# Designing a minibinder against an AIG2-like domain

The surface this binder covers is built mostly from helices and loops, with nonpolar side chains set among polar and charged ones. It belongs to a gamma-glutamylcyclotransferase AIG2-like domain-containing protein from Alphaproteobacteria.

Target sequence: MYYFAYGTLLVEESMRSVCPSATNKGYMRLDGYEMAFGNCSKPGLAGCTLVPKTGAVTYGIQYELSEEDMAKLDNAAEVPDEQWVHMPITLVDKSGNEVPSSTYIIPGNPEKWAPTPKYVTPILKGLETCDFPAAYKDFLRELVDSAMKQSNPTTPG

Our starting binder, with 63 residues and three helices: GPVIEFDEDDPEIYEEVLELMDDFADESIVFAGVFYAFGNPKFVYELFVDEFQEFVRKKKEQQ

Co-folded model of the target and the binder:
Amino acid sequence: MYYFAYGTLLVEESMRSVCPSATNKGYMRLDGYEMAFGNCSKPGLAGCTLVPKTGAVTYGIQYELSEEDMAKLDNAAEVPDEQWVHMPITLVDKSGNEVPSSTYIIPGNPEKWAPTPKYVTPILKGLETCDFPAAYKDFLRELVDSAMKQSNPTTPG
Amino acid sequence: GPVIEFDEDDPEIYEEVLELMDDFADESIVFAGVFYAFGNPKFVYELFVDEFQEFVRKKKEQQ
């Protein structure tokens, strides 16, 4: 089974801790989606998501993993309670070939969430070792910085 | 036995475990990558129980 990691699981050892069967099948591009941070439906639960945006790209790691390990990811992401849900996607590899995959998103239209410095640390550390274009790495660092500085006019929590 | 057990039905223990996990994430980028990826503290506790208990044991020895 395939899983596209674009957030905190860019730290490969973190991914293998949850999914011992996981193998890195390549550093790939998802067209038409931009990384964002959103609140889930449960109070106090928030994290990474993808939002449709014409002309946007997101880079990540294509993992191949067992059914057993995918079930562990689903449980950890609270997929039974729909806090994150599966989204089928088509990736573009370094040769320009289309590769079928799946990833997690927060369903619906989640309220924007300002991540903490601790939350984004594994994203930024994982990004350092990923074979992504330098322009994407700079873009993602700016995206993360902007997200942390945004005001949340809604009541916290 | 474990130095601290996860008990989601006891609010004081639940908050204490979450605070200790947040502290452990400062020491381990591998733990941080999983802990912040998911909002399932029980799953993360069970996955990292041995490493987390060793962290808590060392922290208590410093007290």

Every structure and binding effect described here is computed rather than measured. Each trial makes changes to the best binder so far, which we call the template.

## 1. I29Y/F48L

In the binder's second helix, I29 rests on target T121, P122 and K125; in the third, F48 grazes target S17. Does I29Y/F48L weaken or strengthen the predicted association?

It weakens it. Y29 keeps target K125 and reaches V11 but leaves T121 and P122, while binder N40 loses its hydrogen bond to target N75. The ring may fit this spot poorly, though F48L could contribute.

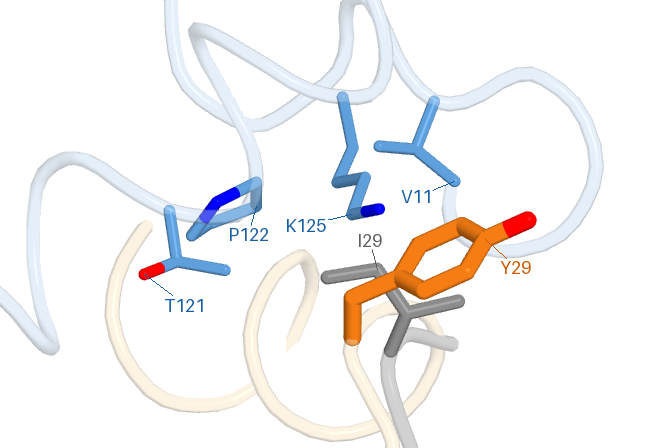
I29Y, with the old side chain gray, the new one orange, and target V11, T121, P122 and K125 blue. Each close-up shows one of several predicted models, with close polar atoms joined by dashes; the text follows the consensus of the predictions, so the two can differ.

## 2. V34T/G39A/F43L

Binder V34 touches target S14 and V18, G39 skims target L45, A76 and E78, and F43 spans target V18 and A76. After V34T/G39A/F43L, does predicted binding go down?

Yes, sharply, and no reliable pose emerges. Reduced nonpolar cover over target V18 is one possible cause.

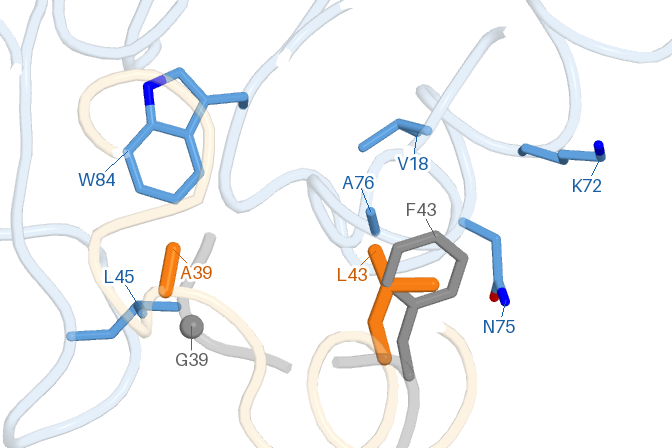
F43L and G39A, overlaid on the template's pose, near target V18, L45 and A76.

## 3. I29Y/Y36I/F38M

Along the binder's second helix, I29 meets target T121, P122 and K125; Y36 meets target K118, Y119 and P122; and F38 meets target L9, L73, A76 and A77. Is I29Y/Y36I/F38M expected to bind less well than the template?

Yes, less well. Neither Y29 nor I36 reaches target P122, and M38 keeps only target A76 and A77. Thinner packing along the helix probably accounts for it.

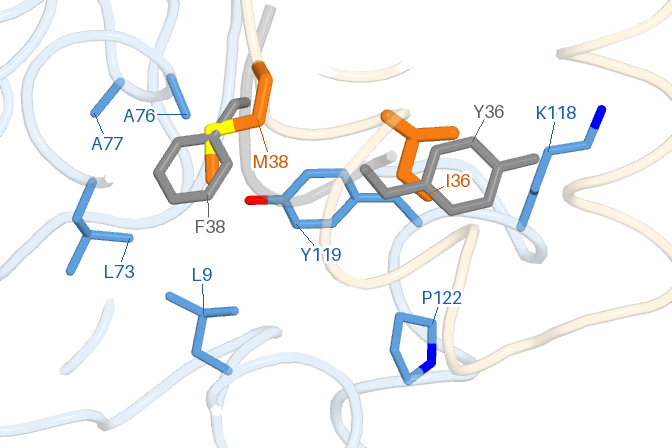
F38M and Y36I with target L9, L73, A76, Y119 and P122.

## 4. F38H/N40E/L47E

Binder F38 occupies the nonpolar patch around target A76, N40 hydrogen-bonds to the backbone of target N75, and L47 covers target S17 and V18. With F38H/N40E/L47E, would modelled binding get stronger?

No, it would weaken greatly, and the binder's placement becomes uncertain. Burying polar or charged groups in place of hydrophobic ones is probably costly.

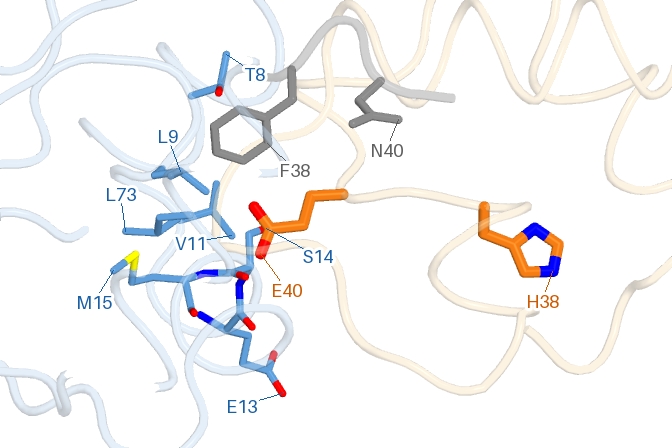
F38H and N40E, overlaid on the template's pose, near target T8, L9 and L73.

## 5. G1Q/D22V/D26S

Binder G1 has no lasting target contact, while D22 and D26, in the first helix, form salt bridges with target K118. Does G1Q/D22V/D26S weaken or strengthen the computed association?

It strengthens it, and this becomes the template. V22 lies against target K118, which S26 only brushes. Exposed salt bridges often gain little over contact with water, so valine against the lysine's hydrocarbon stem may serve better, but no change is tested alone.

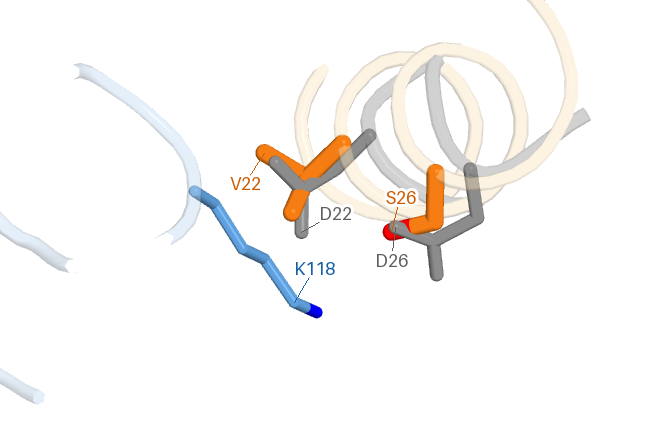
D22V and D26S beside target K118.

## 6. F38M/F43W

Binder F38 now touches target L9, A76 and A77, and F43 touches target V18 and A76. Does predicted binding fall after F38M/F43W?

Yes, steeply, leaving no dependable pose. Methionine lacks the flat ring and tryptophan enlarges it, so hydrophobicity without the matching shape may not suffice.

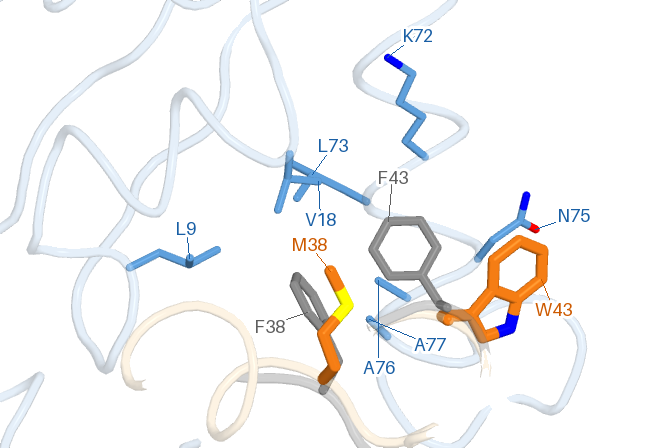
F38M and F43W with target L9, V18, A76 and A77.

## 7. V30L/A37Q/F48L

Binder V30 touches target E13 and A37 touches target L9, their backbones hydrogen-bonding to target S14 and T8 respectively. Binder F48 skims target S17. Is V30L/A37Q/F48L predicted to bind less well than the template?

Yes, much less well. Yet L30 adds target S17, and Q37 still engages target T8 and L9. Binder F38 loses target L9, perhaps through crowding, but the contacts do not explain so large a drop.

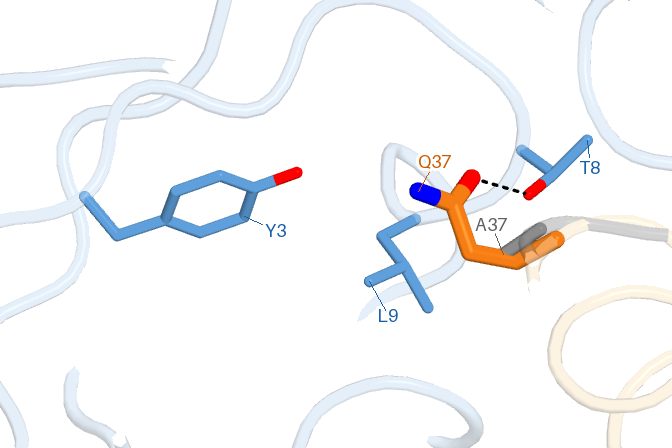
A37Q with target Y3, T8 and L9.

## 8. V34G/Y36G/F48L

Binder V34 sits on target S14 and V18, Y36 lies along target K118, Y119 and P122, and F48 just reaches target S17. If the binder carried V34G/Y36G/F48L, would computed binding get stronger?

No, it would be far weaker, with no trustworthy pose. Glycine removes packing surface and tends to loosen helices, and either effect could matter.

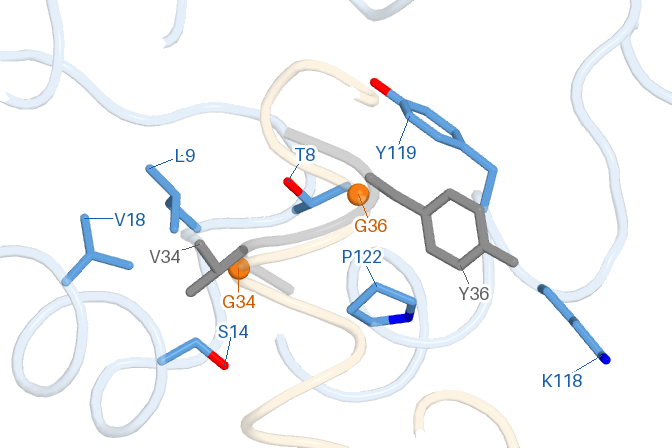
Y36G and V34G with target S14, V18, K118, Y119 and P122.

## 9. A32G/F38Y/F43K

Binder A32 touches target P122, while F38 and F43 both lean on target A76. Does A32G/F38Y/F43K weaken or strengthen the modelled association?

It weakens it severely, and the binder cannot be placed with confidence. A hydroxyl and a charge may be unwelcome on this nonpolar patch, and glycine may unsettle the helix.

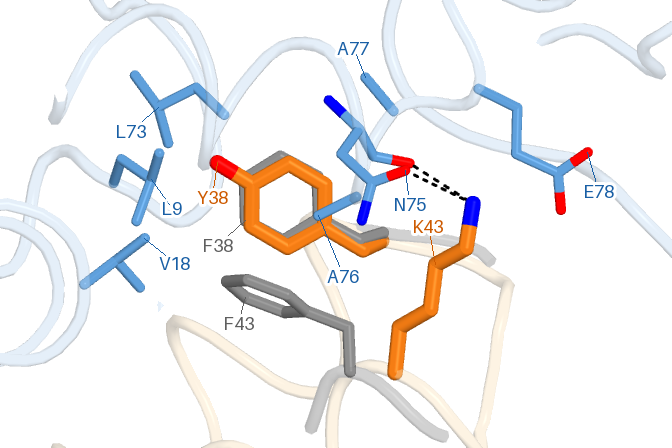
F38Y and F43K with target L9, V18, A76 and A77.

## 10. V17F/I29E/K60L

Binder V17 and K60 make no persistent target contact; I29 covers target T121, P122 and K125. After V17F/I29E/K60L, does expected binding go down?

Yes, a long way. E29 gains a salt bridge to target K125 and a backbone hydrogen bond to target S14, but gives up T121 and P122. The polar gains apparently cannot repay the lost packing, although the other changes may contribute.

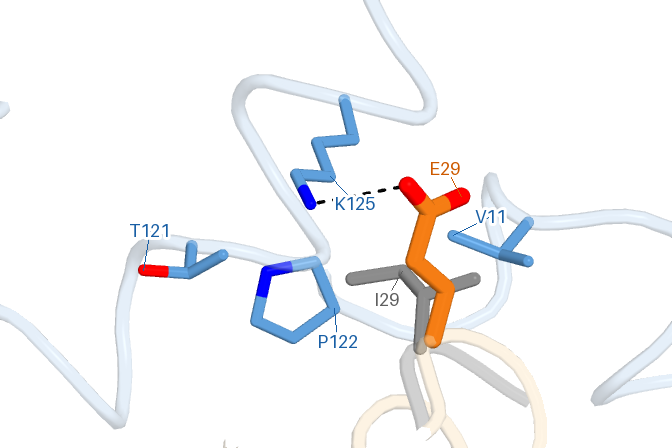
I29E with target V11, T121, P122 and K125.

## 11. Y36I/F38M/L47N

Binder Y36 contacts target K118, Y119 and P122; F38, target L9, A76 and A77; and L47, target S17 and V18. Is Y36I/F38M/L47N predicted to bind less well than the template?

Yes, far less well, and its pose is unresolved. Y36I/F38M retains a pose in trial 3, which casts suspicion on polar N47, but the designs differ elsewhere too.

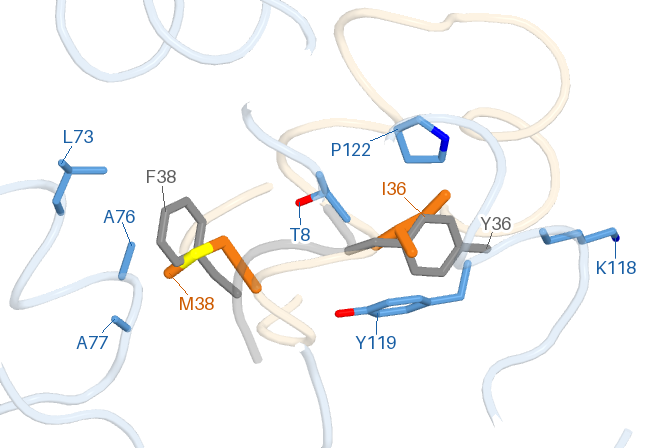
F38M and Y36I, overlaid on the template's pose, near target A76, A77, Y119 and P122.

## 12. V17F/F35Y/P41V

Binder V17, F35 and P41 sit in the first, second and third helices, none in steady contact with the target. Would V17F/F35Y/P41V make predicted binding stronger?

Yes, and it becomes the template. The contacts do not explain why: the new residues form no lasting ones, and binder F38 loses target L9. The benefit may lie within the binder's own fold.

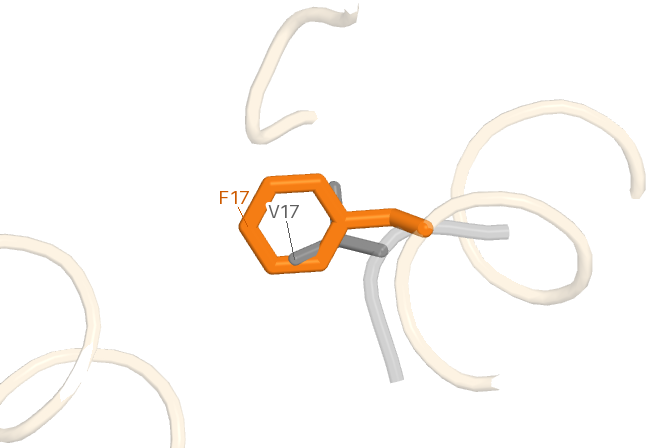
V17F, with no target residue near enough to draw.

## 13. V22D/I29P/V44L

Binder V22 rests on target K118, and V44 has no regular target partner. Binder I29 covers target T121, P122 and K125, its backbone now hydrogen-bonding to target S14. Does V22D/I29P/V44L weaken or strengthen the predicted association?

It weakens it greatly. D22 restores its salt bridge and L44 grazes target A76, but P29 keeps only target K125. Binder A32 also leaves target P122, and F43 leaves target V18, suggesting that proline alters how the binder sits.

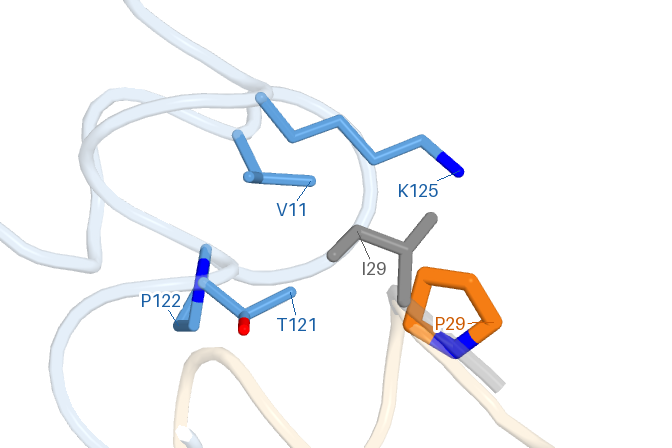
I29P with target V11, T121, P122 and K125.

## 14. G33R/V34I/A37Y

The backbones of binder G33 and A37 hydrogen-bond to target T8, and V34 meets target S14 and V18. Does computed binding drop after G33R/V34I/A37Y?

Yes, drastically, with no convincing pose. The helix approaches so closely here that arginine and tyrosine probably have no room.

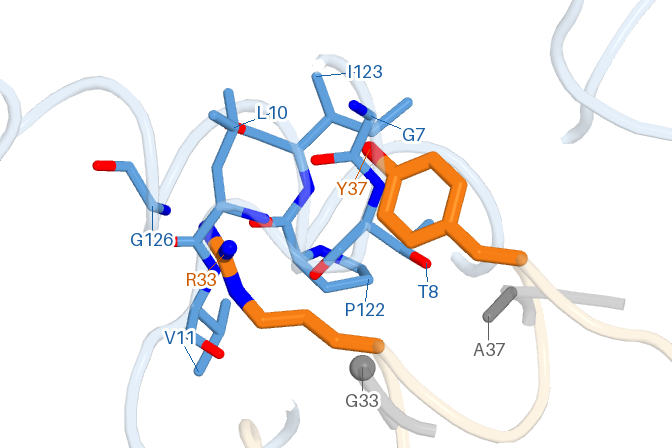
G33R and A37Y, overlaid on the template's pose, near target T8, V11 and P122.

## 15. L18K/V44A

Neither L18, in the binder's first helix, nor V44, in its third, touches the target consistently. Is L18K/V44A expected to bind less well than the template?

No, it is predicted to bind better, and becomes the template. K18 brushes target G44, binder Y36 gains target T8, and I29 loses its hydrogen bond to target S14. These small shifts offer no clear explanation.

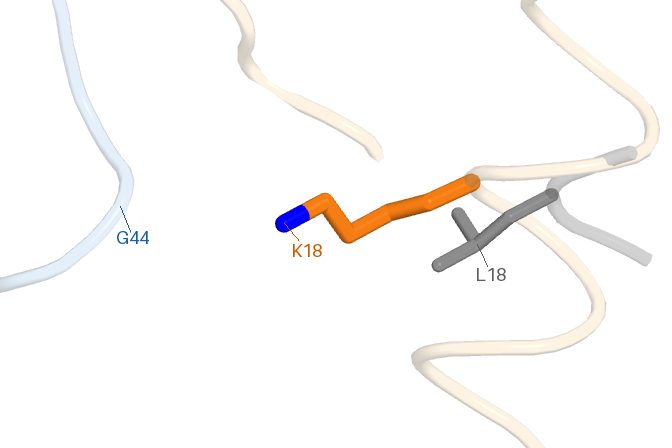
L18K beside target G44.

## 16. V30K/A37P/L47Y

Binder V30 engages target E13 and S14, A37 engages target T8 and L9, and L47 covers target S17 and V18. With V30K/A37P/L47Y, would modelled binding get stronger?

No, it would weaken sharply, without a reliable pose. Proline may distort the backbone beside target T8, though either larger side chain could also interfere.

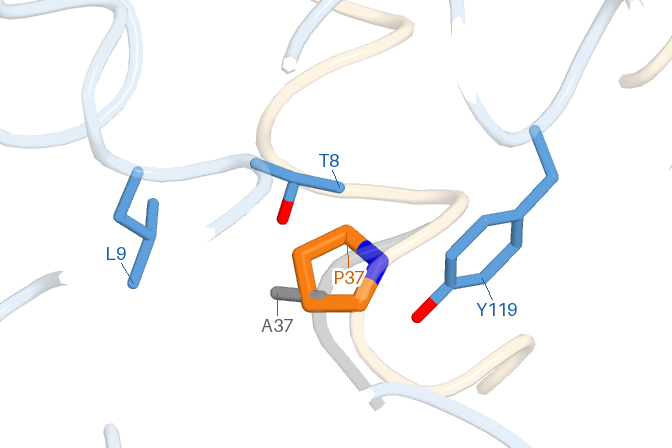
A37P with target T8, L9 and Y119.

## 17. F17V/I29P/A44D

Binder F17 and A44 lack steady target contacts, while I29 lies on target T121, P122 and K125. Does F17V/I29P/A44D weaken or strengthen the computed association?

It weakens it. P29 again holds only target K125, binder Y36 loses target T8, and L47 loses target S17. The resemblance to trial 13 points toward proline without isolating it.

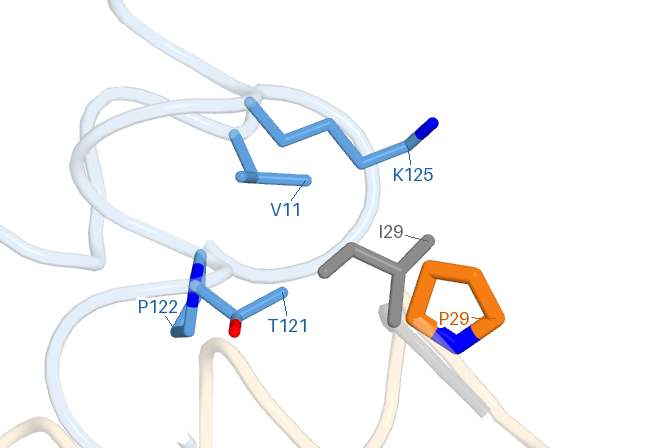
I29P beside target V11, T121, P122 and K125.

## 18. I29V/L47M

Binder I29 touches target T121, P122 and K125, and L47 touches target S17 and V18. After I29V/L47M, does predicted binding go down?

No, it stays about level, and we keep the template. V29 loses target T121 but retains P122 and K125, while M47 only skims target S17 and V18. Every other replacement for binder I29 loses target P122, suggesting that this contact matters more than T121.

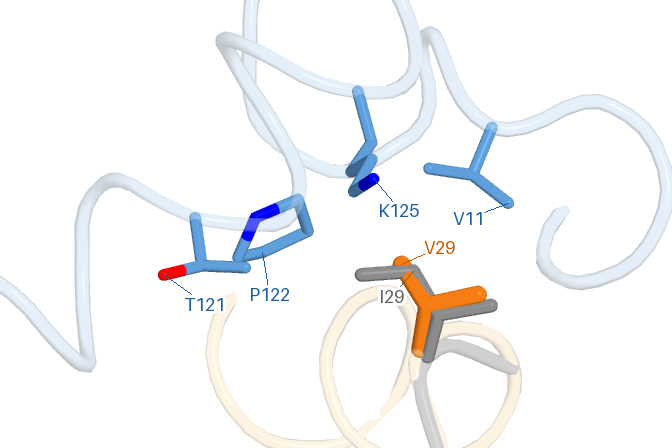
I29V with target V11, T121, P122 and K125.

## What does this target want?

The best design comes from trial 15 and carries G1Q/V17F/L18K/D22V/D26S/F35Y/P41V/V44A. It is predicted to bind far better than the start, with a confidently modelled interface.

Final sequence: QPVIEFDEDDPEIYEEFKELMVDFASESIVFAGVYYAFGNVKFAYELFVDEFQEFVRKKKEQQ

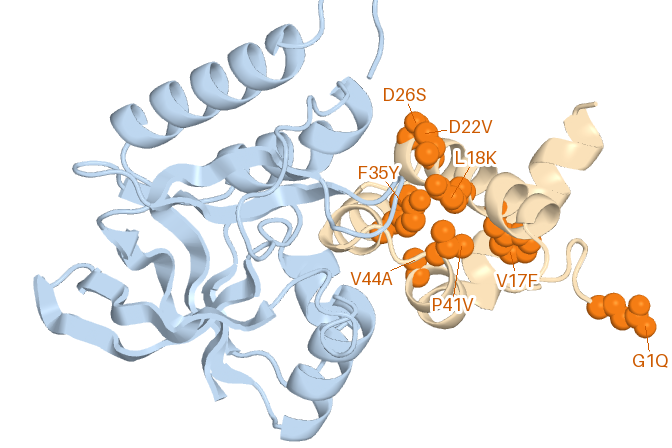
The final complex, with the target pale blue, the binder pale orange, and side chains that differ from the start as orange spheres.

Because changes come in groups, each position's needs are inferred. The predictions favor a close-fitting second helix, with small G33 and A37 against target T8, and compact A32, V30 and V34 against target P122, E13 and V18 respectively. They favor isoleucine or valine at binder position 29, reaching target P122, and aromatic Y36 along target K118, Y119 and P122.

Nearby, they favor binder F38 and F43 around target A76, N40 hydrogen-bonding to the target backbone there, and a nonpolar residue at position 47 near target V18. The predicted gains come at the rim, where valine and serine replace the aspartates facing target K118, or from positions with little target contact.

Within the interface core, the predictions argue against adding charge, proline or glycine, removing aromatic rings, and enlarging the small residues that let the helix approach the target.